Designing an antibody against a Bacteroidota DUF255 domain-containing protein

This site poses a problem of mixed chemistry. Its loops and short helical stretches set acidic and basic side chains beside aromatic rings and exposed backbone, so a binder must cover greasy surface while finding partners for the polar groups it buries.

The target sequence is: MKNTSYNFIFAVWLIGSLISVQTVQAALKTDPIKKVKSTKINFIENSWTAALKKARTEHKYIFVDAYASWCGPCKQLKNTTFNDKEAAAFFNKNFVNLSIDMEKGEGVNLADQWGVQEYPTLMIFDSSGKKVLTSTGFLQPQDLIKFGQQALKKSKS

The starting antibody Fv is: VH: EVQLQQSGAELVKPGASVKLSCKASGYTFTDDLIHWVKQRPGRGLEWIGRIYTEDGVAKYNLKFKSKATLTVDKPSSTAYMQLSSLTSEDSAVYYCARANYDDDKWSEYWGQGTTLTVSS VL: QAVVTQESALTTSPGETVTLTCRSSTGASLTGSGVNWVQEKPRHLFTGLIGGTSNRFPGVPARFSGSLIGNKAALTITGAQTEDEAIYFCALKTARYVVFGGGTKLTVL

Computed backbone of the complex, before any changes:
């Protein structure tokens, strides 16, 4: 009965309907750990390869925040829009989300390949890595959701 | 204090290559951007590119992408710029300048410049 | 590609306040660009003054300040001194490149 920081939780919900069974496994308690809904968009950091792999596996499009650490509007997105509950729920459900610093590592070459000319550049790619949609500059949460919705409409064709 | 010491003046023939150096001292040569700048009389300053000292990855002005190659050697705290296929248009003073990576202030410290003369 | 425009020359007197300006031809937002100001004195002596539009580098005299005025970046010297006679360049940092202005020659008489 190891892995029991949550194993105990798994056992509890069985008790509600299977008193006869719990005696054998003190086991896993999955009162499904109340999944704390993230109040922010969950990003993969600085790995296009990891984002592509996950997107292919999950059959999802990729949302990309192409930024620089010195960029004021980029910081504003990270501190406001990307922490909006509705935008987070929408993007975490529908996309693989990548945050990538265009000033270091593979970000330098990717910025050239993607034609990034100003920060922030918000982009959506299909699961094969083809660019679908681009927006430059700061977006409010509702506009970011609309941006994502436009990309998903294209994928349904 | 922070100092950037550049290599001495160069006199070279057209078609040759040259490698200019910028040695940093007075601080730890990590987490920096080293920028390279060209100055010609009456033409002002042109940004050539910059290199991140931590990962050795460079970013270039498109005008110079086939002309310049930026490298770093961390053990010697030295940044290099190689200029290839030299022409008279490459005659200039070349500077290195240092910035901290996370800082929007990139031009605080400058080297003394290296004069390159390309003459037949 | 953006062109960055500066006054070619300005003249002031000791004790006066003078403002040098820097404007991008594309009208790109200067708040996101991180404007830097650099001073060139004789014998190719370059010294950084201002980074991030308004942040004075350590050791730079307090009479130098940077700001935005409308669609322009500004370097203001409050109480100019004779040693401030120099060429002043602004540099605009974008995602793809850094662009310098043509430089302003400041004469202090």
């Amino acid at each position: 009965m190891k892995n029991t920081s949550y194993n105990f939780i798994f056992a509890v919900w069985l008790i509600g309907s299977l008193i006869s069974v719990q005696t054998v496994q003190a086991a896993l308690k999955t009162d499904p750990i109340k999944k704390v809904k993230s109040t922010k968009i969950n990003f993969i950091e600085n790995s296009w390869t990891a984002a592509l792999k996950k997107a292919r596996t999950e059959h999802k499009y990729i949302f990309v925040d192409a930024y620089a650490s010195w960029c004021g509007p980029c910081k504003q997105l990270k501190n406001t829009t990307f922490n909006d509950k509705e935008a987070a729920a929408f993007f975490n459900k529908n996309f693989v989300n990548l945050s990538i610093d265009m000033e270091k590592g593979e970000g330098v070459n990717l910025a050239d390949q993607w034609g990034v000319q100003e920060y922030p550049t918000l982009m959506i790619f299909d699961s094969s890595g083809k660019k679908v949609l681009t927006s430059t500059g700061f977006l409010q949460p509702q506009d970011l959701i609309k941006f994502g919705q436009q990309a998903l409409k294209k994928s349904k064709s | 204090e922070v100092q950037l010491q550049q290599s001495g003046a160069e006199l070279v023939k057209p078609g040759a290559s040259v490698k200019l150096s910028c040695k940093a001292s007075g601080y730890t040569f990590t987490d920096d951007l080293i920028h390279w700048v060209k100055q010609r009389p009456g033409r002002g300053l042109e940004w050539i590119g910059r290199i991140y000292t931590e990962d050795g990855v460079a970013k270039y002005n498109l005008k110079f992408k086939s002309k310049a190659t930026l490298t770093v050697d961390k053990p010697s705290s030295t940044a290099y710029m190689q200029l290839s296929s030299l022409t008279s248009e490459d005659s200039a003073v070349y500077y290195c300048a240092r910035a901290n990576y996370d800082d929007d202030k990139w031009s605080e410290y400058w080297g003394q410049g290296t004069t390159l003369t390309v003459s037949s | 590609q953006a062109v960055v425009t500066q006054e070619s020359a300005l003249t002031t007197s000791p004790g006066e306040t003078v403002t040098l300006t820097c404007r991008s031809s594309t009208g790109a937002s200067l708040t996101g660009s991180g404007v830097n100001w650099v001073q060139e004195k004789p014998r190719h002596l370059f010294t950084g003054l201002i980074g991030g539009t308004s942040n004075r580098f350590p050791g730079v005299p307090a009479r130098f300040s940077g700001s935005l005025i409308g669609n322009k970046a500004a370097l203001t010297i409050t109480g100019a001194q004779t040693e401030d006679e120099a060429i002043y360049f602004c540099a605009l940092k974008t995602a793809r490149y850094v662009v310098f202005g043509g430089g302003t020659k400041l004469t202090v008489l």

Every structure here is computed, and every statement about binding rests on a prediction for the interface, not on a measurement. Binder residues carry VH or VL, and all others belong to the target. Numbering is sequential along each chain, not by an antibody scheme. Each variant is compared with the parent, the best design so far.

Problem. VH Tyr101 hydrogen-bonds to Asp101 and lies against Glu103, VH Asp104 has no steady contact, and VL Ser33 grazes Trp70. What follows from VH Tyr101→Ser, VH Asp104→Gln and VL Ser33→Arg?

Solution. Computed binding goes down sharply, and the model cannot place the variant with confidence. Losing the tyrosine ring may matter, but the substitutions cannot be judged separately.

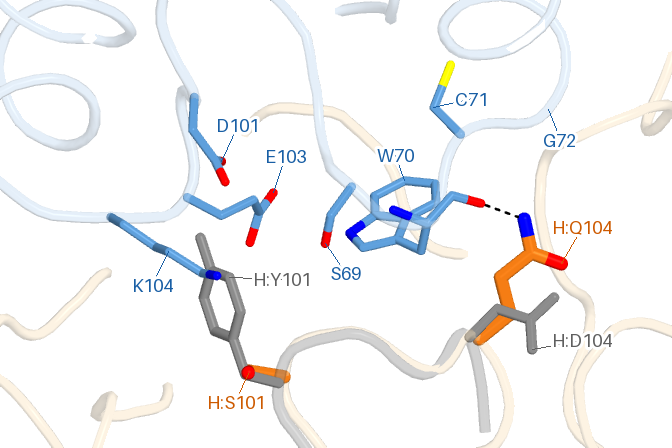
VH Tyr101→Ser and VH Asp104→Gln near Trp70, Asp101 and Glu103, with old side chains gray, new ones orange and target residues blue. Only one of the repeated predictions is pictured each time, with dashes for its possible hydrogen bonds; the text goes by what most predictions agree on, which may be fewer bonds.

Problem. VH Tyr52 rests against Lys104. How does VH Tyr52→Lys fare?

Solution. It is strongly disfavored by the calculation, and no reliable pose emerges. The ring probably shelters the hydrocarbon stem of Lys104, whereas lysine offers less surface and a like charge.

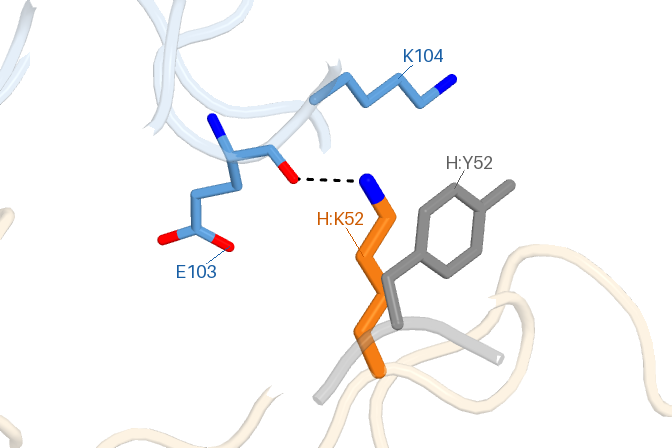
VH Tyr52→Lys beside Glu103 and Lys104.

Problem. VH Leu33, in CDR-H1, makes no lasting contact. What does VH Leu33→Tyr do?

Solution. It is predicted to be beneficial, and this variant becomes the parent. The tyrosine lies against Glu103, apparently spanning a gap that leucine leaves open.

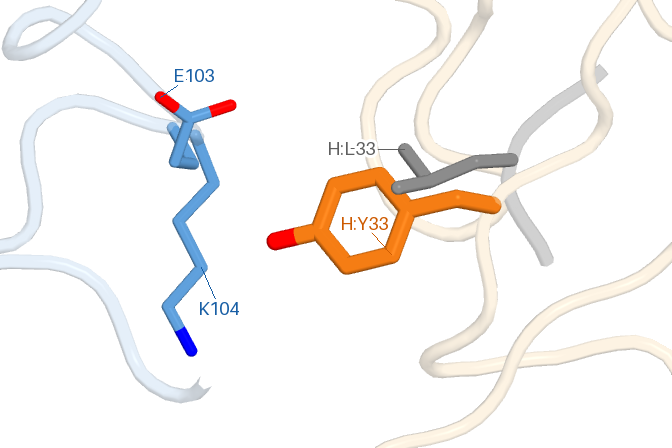
VH Leu33→Tyr beside Glu103 and Lys104.

Problem. VH Asp104 has no steady partner, VL Lys93 leans on Trp70, and VL Arg96 forms a salt bridge with Asp112 while touching Gln117. What comes of VH Asp104→Asn, VL Lys93→Arg and VL Arg96→Gln?

Solution. The variant is expected to be a stronger binder, and all three substitutions carry forward. VH Asn104 stays unengaged, VL Arg93 keeps the Trp70 contact, and VL Gln96 hydrogen-bonds to the backbone of Ala111 and Val116. VH Lys59 moves its salt bridge from Glu103 to Asp112. VH Tyr33 takes over a bond to the Glu103 backbone from VH Arg50, which now packs against that residue. The rearranged network may explain the gain, though no single substitution can be credited.

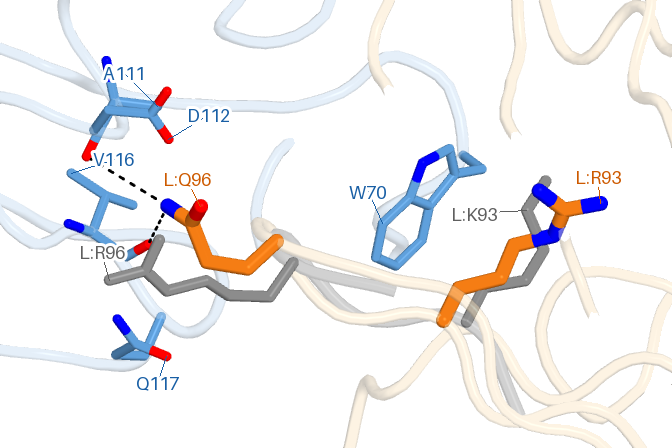
VL Arg96→Gln and VL Lys93→Arg with Trp70, Ala111, Asp112 and Val116.

Problem. VH Tyr52 contacts Lys104, and VH Asp55 bonds to the Gly105 backbone. VL Ala95 nestles against Val116, Gln117 and Tyr119, with a backbone-to-backbone hydrogen bond to Gln117. What happens with VH Tyr52→Thr, VH Asp55→Arg and VL Ala95→Ser?

Solution. The variant is much less likely to bind, by the model, and its pose shifts. VH Arg55 keeps the Gly105 bond, but VH Thr52 only brushes Glu103, and VL Ser95 only grazes Trp70 and Tyr119. The VH Tyr33 backbone bond and VH Lys59 salt bridge also go. Lost packing in both chains is a plausible cause.

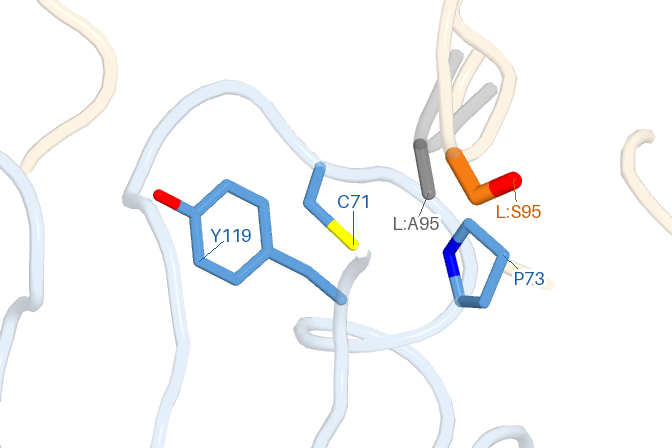
VL Ala95→Ser in an overlay with Cys71, Pro73 and Tyr119.

Problem. VH Tyr52 meets Lys104, VL Gly34 lightly touches Trp70, and VL Ala95 sits against Val116, Gln117 and Tyr119. How do VH Tyr52→Arg, VL Gly34→Leu and VL Ala95→Met perform?

Solution. They are predicted to be highly deleterious together, leaving no trustworthy pose. Arginine may repel Lys104, and either larger VL side chain could crowd the interface.

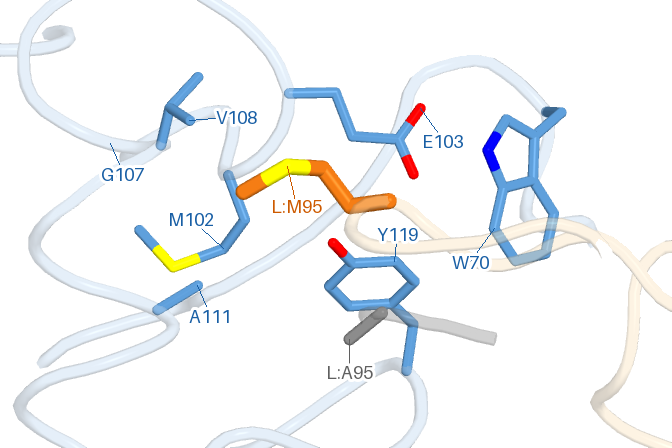
VL Ala95→Met in an overlay with Met102, Val108, Ala111 and Tyr119.

Problem. VH Arg50 packs and forms a salt bridge with Glu103, VH Ala58 skims Val108, and VL Gln96 bonds to the Ala111 and Val116 backbone. What results from VH Arg50→Lys, VH Ala58→Ile and VL Gln96→Asn?

Solution. Computed binding goes far down. VH Lys50 keeps the salt bridge without the packing, VH Ile58 finds no steady partner, and VL Asn96 merely brushes Val116 and Gln117, perhaps being too short to reach the backbone. VH Asp31 gains contacts with Lys104 and Gly105, while VH Tyr33 and VH Asp55 lose their hydrogen bonds. The blame cannot be apportioned.

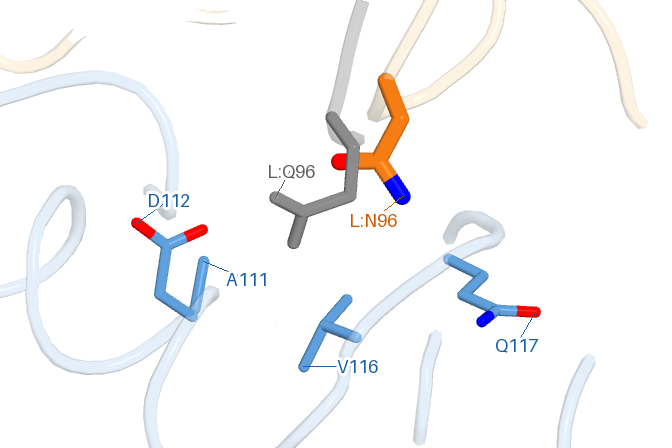
VL Gln96→Asn near Ala111, Val116 and Gln117.

Problem. VL Ala95 fits against Val116, Gln117 and Tyr119. What is the effect of VL Ala95→Glu alone?

Solution. A much weaker binder is expected, with no dependable pose. The spot probably lacks room for glutamate, and burying a charge near Glu118 would add to the cost.

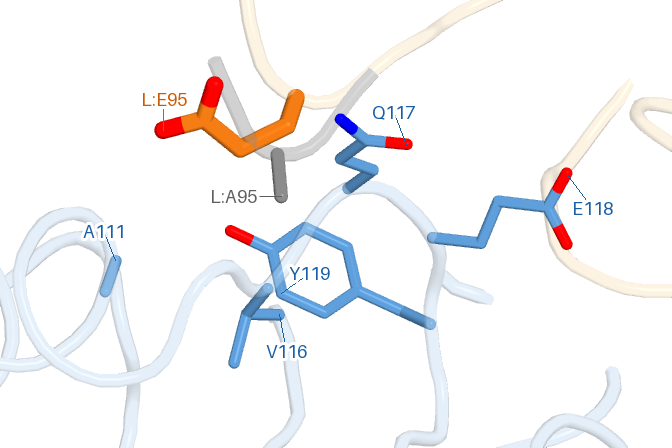
VL Ala95→Glu among Val116, Gln117, Glu118 and Tyr119.

Problem. VL Ser33, in CDR-L1, makes only glancing contact with Trp70. What does VL Ser33→Tyr bring?

Solution. The calculation favors it, so it joins the parent. The ring lies against Glu118, probably adding contact surface beyond the reach of serine.

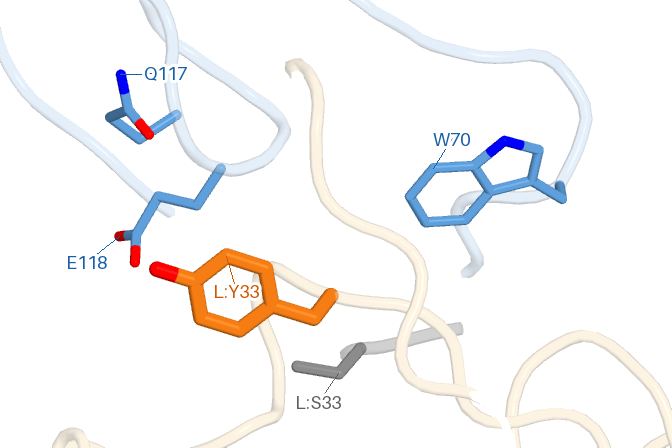
VL Ser33→Tyr near Trp70, Gln117 and Glu118.

Problem. VH Arg50 pairs with Glu103, VH Tyr101 now rests on Ser69 and Trp70, and VL Gly32 bonds to Tyr119 backbone to backbone. How do VH Arg50→Leu, VH Tyr101→Asp and VL Gly32→Asn fare?

Solution. The calculation heavily disfavors the set. VH Leu50 loses contact, and VH Asp101 bonds to Ser69 through its backbone but puts negative charge near Glu103. VL Asn32 bonds and packs with Glu118, and VL Arg93 gains a salt bridge to Glu103, while the VH Tyr33 backbone bond and VH Lys59 salt bridge disappear. Poorer charge matching around Glu103 may outweigh the gains.

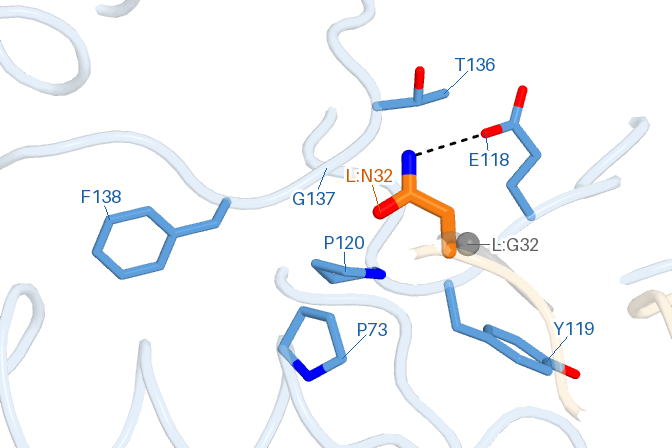
VL Gly32→Asn near Glu118 and Tyr119.

Problem. VH Trp106, in CDR-H3, lies against Trp70. What follows from VH Trp106→Gln?

Solution. The substitution is predicted to be roughly neutral, and the parent stays. Glutamine only brushes Ser69 and Trp70, which suggests that this ring contact contributes little.

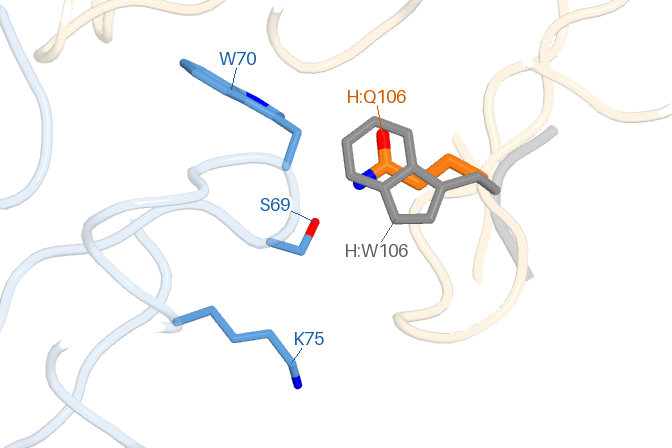
VH Trp106→Gln near Ser69, Trp70 and Lys75.

Problem. VH Tyr101 contacts Ser69 and Trp70, VL Arg93 also meets Trp70, and VL Ala95 adjoins Val116, Gln117 and Tyr119. What comes of VH Tyr101→Phe, VL Arg93→Met and VL Ala95→Asp?

Solution. By the model, the variant is far less likely to bind, and its placement is uncertain. Aspartate may fail for the same reasons as glutamate at VL 95, though the other substitutions could contribute.

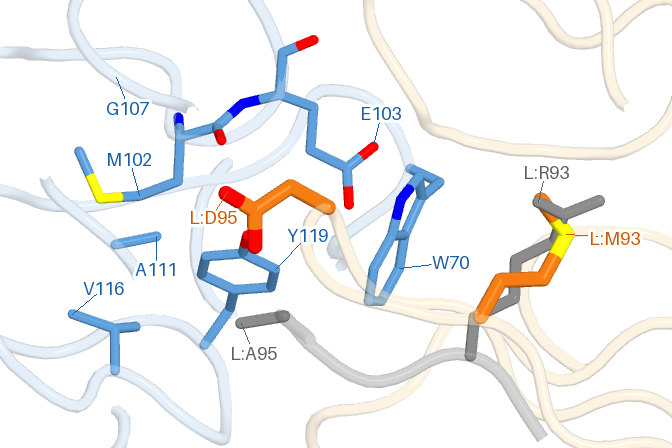
VL Ala95→Asp and VL Arg93→Met in an overlay with Trp70, Glu103, Val116 and Tyr119.

Problem. VL Arg93 leans on Trp70. What happens with VL Arg93→Ile alone?

Solution. Computed binding drops steeply. Isoleucine still contacts Trp70, and VH Tyr101 gains a backbone bond to Ser69, while VH Arg50 stops packing against Glu103. These changes hardly explain so large a loss. A long cation, whether arginine or the original lysine, may better suit the indole ring and nearby acid.

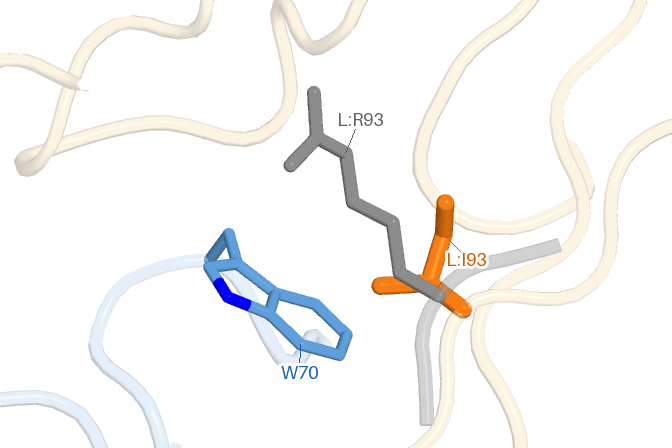
VL Arg93→Ile beside Trp70.

Problem. VL Thr94 lightly touches Trp70, Glu103, Gln117 and Tyr119. How does VL Thr94→Val perform?

Solution. It is predicted to be strongly deleterious. Valine grazes only Gln117. VL Gly32 loses its Tyr119 bond, VL Ala95 leaves Val116, and VH Arg50 trades packing on Glu103 for a backbone bond, while VL Gln96 gains bonds to the Met102 and Val108 backbone. Since valine resembles threonine in shape, the hydroxyl may help to position CDR-L3.

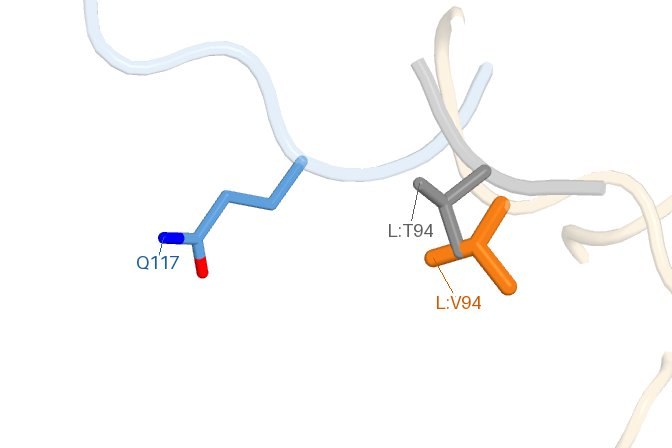
VL Thr94→Val beside Gln117.

Problem. VL Gln96 hydrogen-bonds to the backbone of Ala111 and Val116. What does VL Gln96→Lys do?

Solution. The variant is expected to be a far weaker binder. Lysine lies against Gln117 without those bonds. VH Lys59 returns from Asp112 to Glu103, and VH Arg50 gives up its packing and reclaims the Glu103 backbone from VH Tyr33. This resembles the arrangement with VL Arg96, suggesting that a cation here displaces VH Lys59.

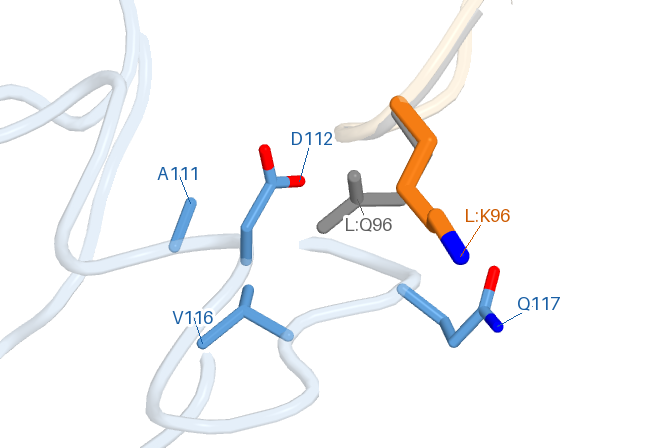
VL Gln96→Lys near Ala111, Asp112, Val116 and Gln117.

The best design overall carries VH Leu33→Tyr, VH Asp104→Asn, VL Ser33→Tyr, VL Lys93→Arg and VL Arg96→Gln. It is expected to be a much stronger binder than the start, and its interface is predicted with confidence.

Its sequence is: VH: EVQLQQSGAELVKPGASVKLSCKASGYTFTDDYIHWVKQRPGRGLEWIGRIYTEDGVAKYNLKFKSKATLTVDKPSSTAYMQLSSLTSEDSAVYYCARANYDDNKWSEYWGQGTTLTVSS VL: QAVVTQESALTTSPGETVTLTCRSSTGASLTGYGVNWVQEKPRHLFTGLIGGTSNRFPGVPARFSGSLIGNKAALTITGAQTEDEAIYFCALRTAQYVVFGGGTKLTVL

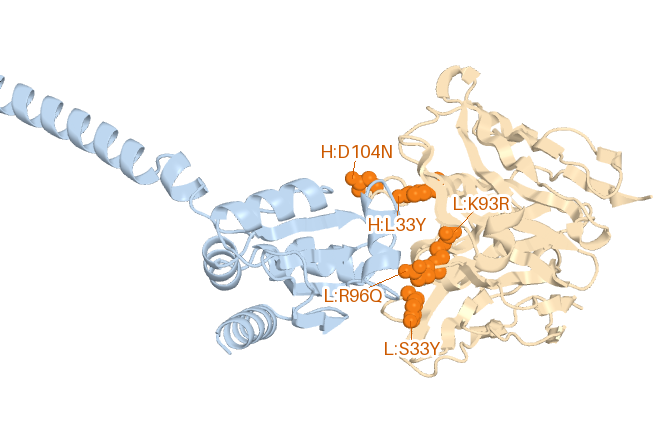
The whole final complex, with the target pale blue, the binder pale orange and side chains that differ from the start as orange spheres.

For this target, the predictions favor tyrosines at VH 33, VH 52 and VL 33, laid against the charged side chains of Glu103, Lys104 and Glu118. They favor a long cation at VL 93 beside Trp70, a small alanine at VL 95, threonine at VL 94, and a glutamine at VL 96 that reaches the target backbone. The favored design also pairs VH Arg50 with Glu103, VH Lys59 with Asp112 and VH Asp103 with Lys75, and keeps VH Tyr101 against Trp70, although these are not tested singly. VH 106 tolerates glutamine. The predictions argue against lysine at VH 52 or VL 96, a branched hydrocarbon side chain at VL 93 or VL 94, and a larger, acidic residue at VL 95.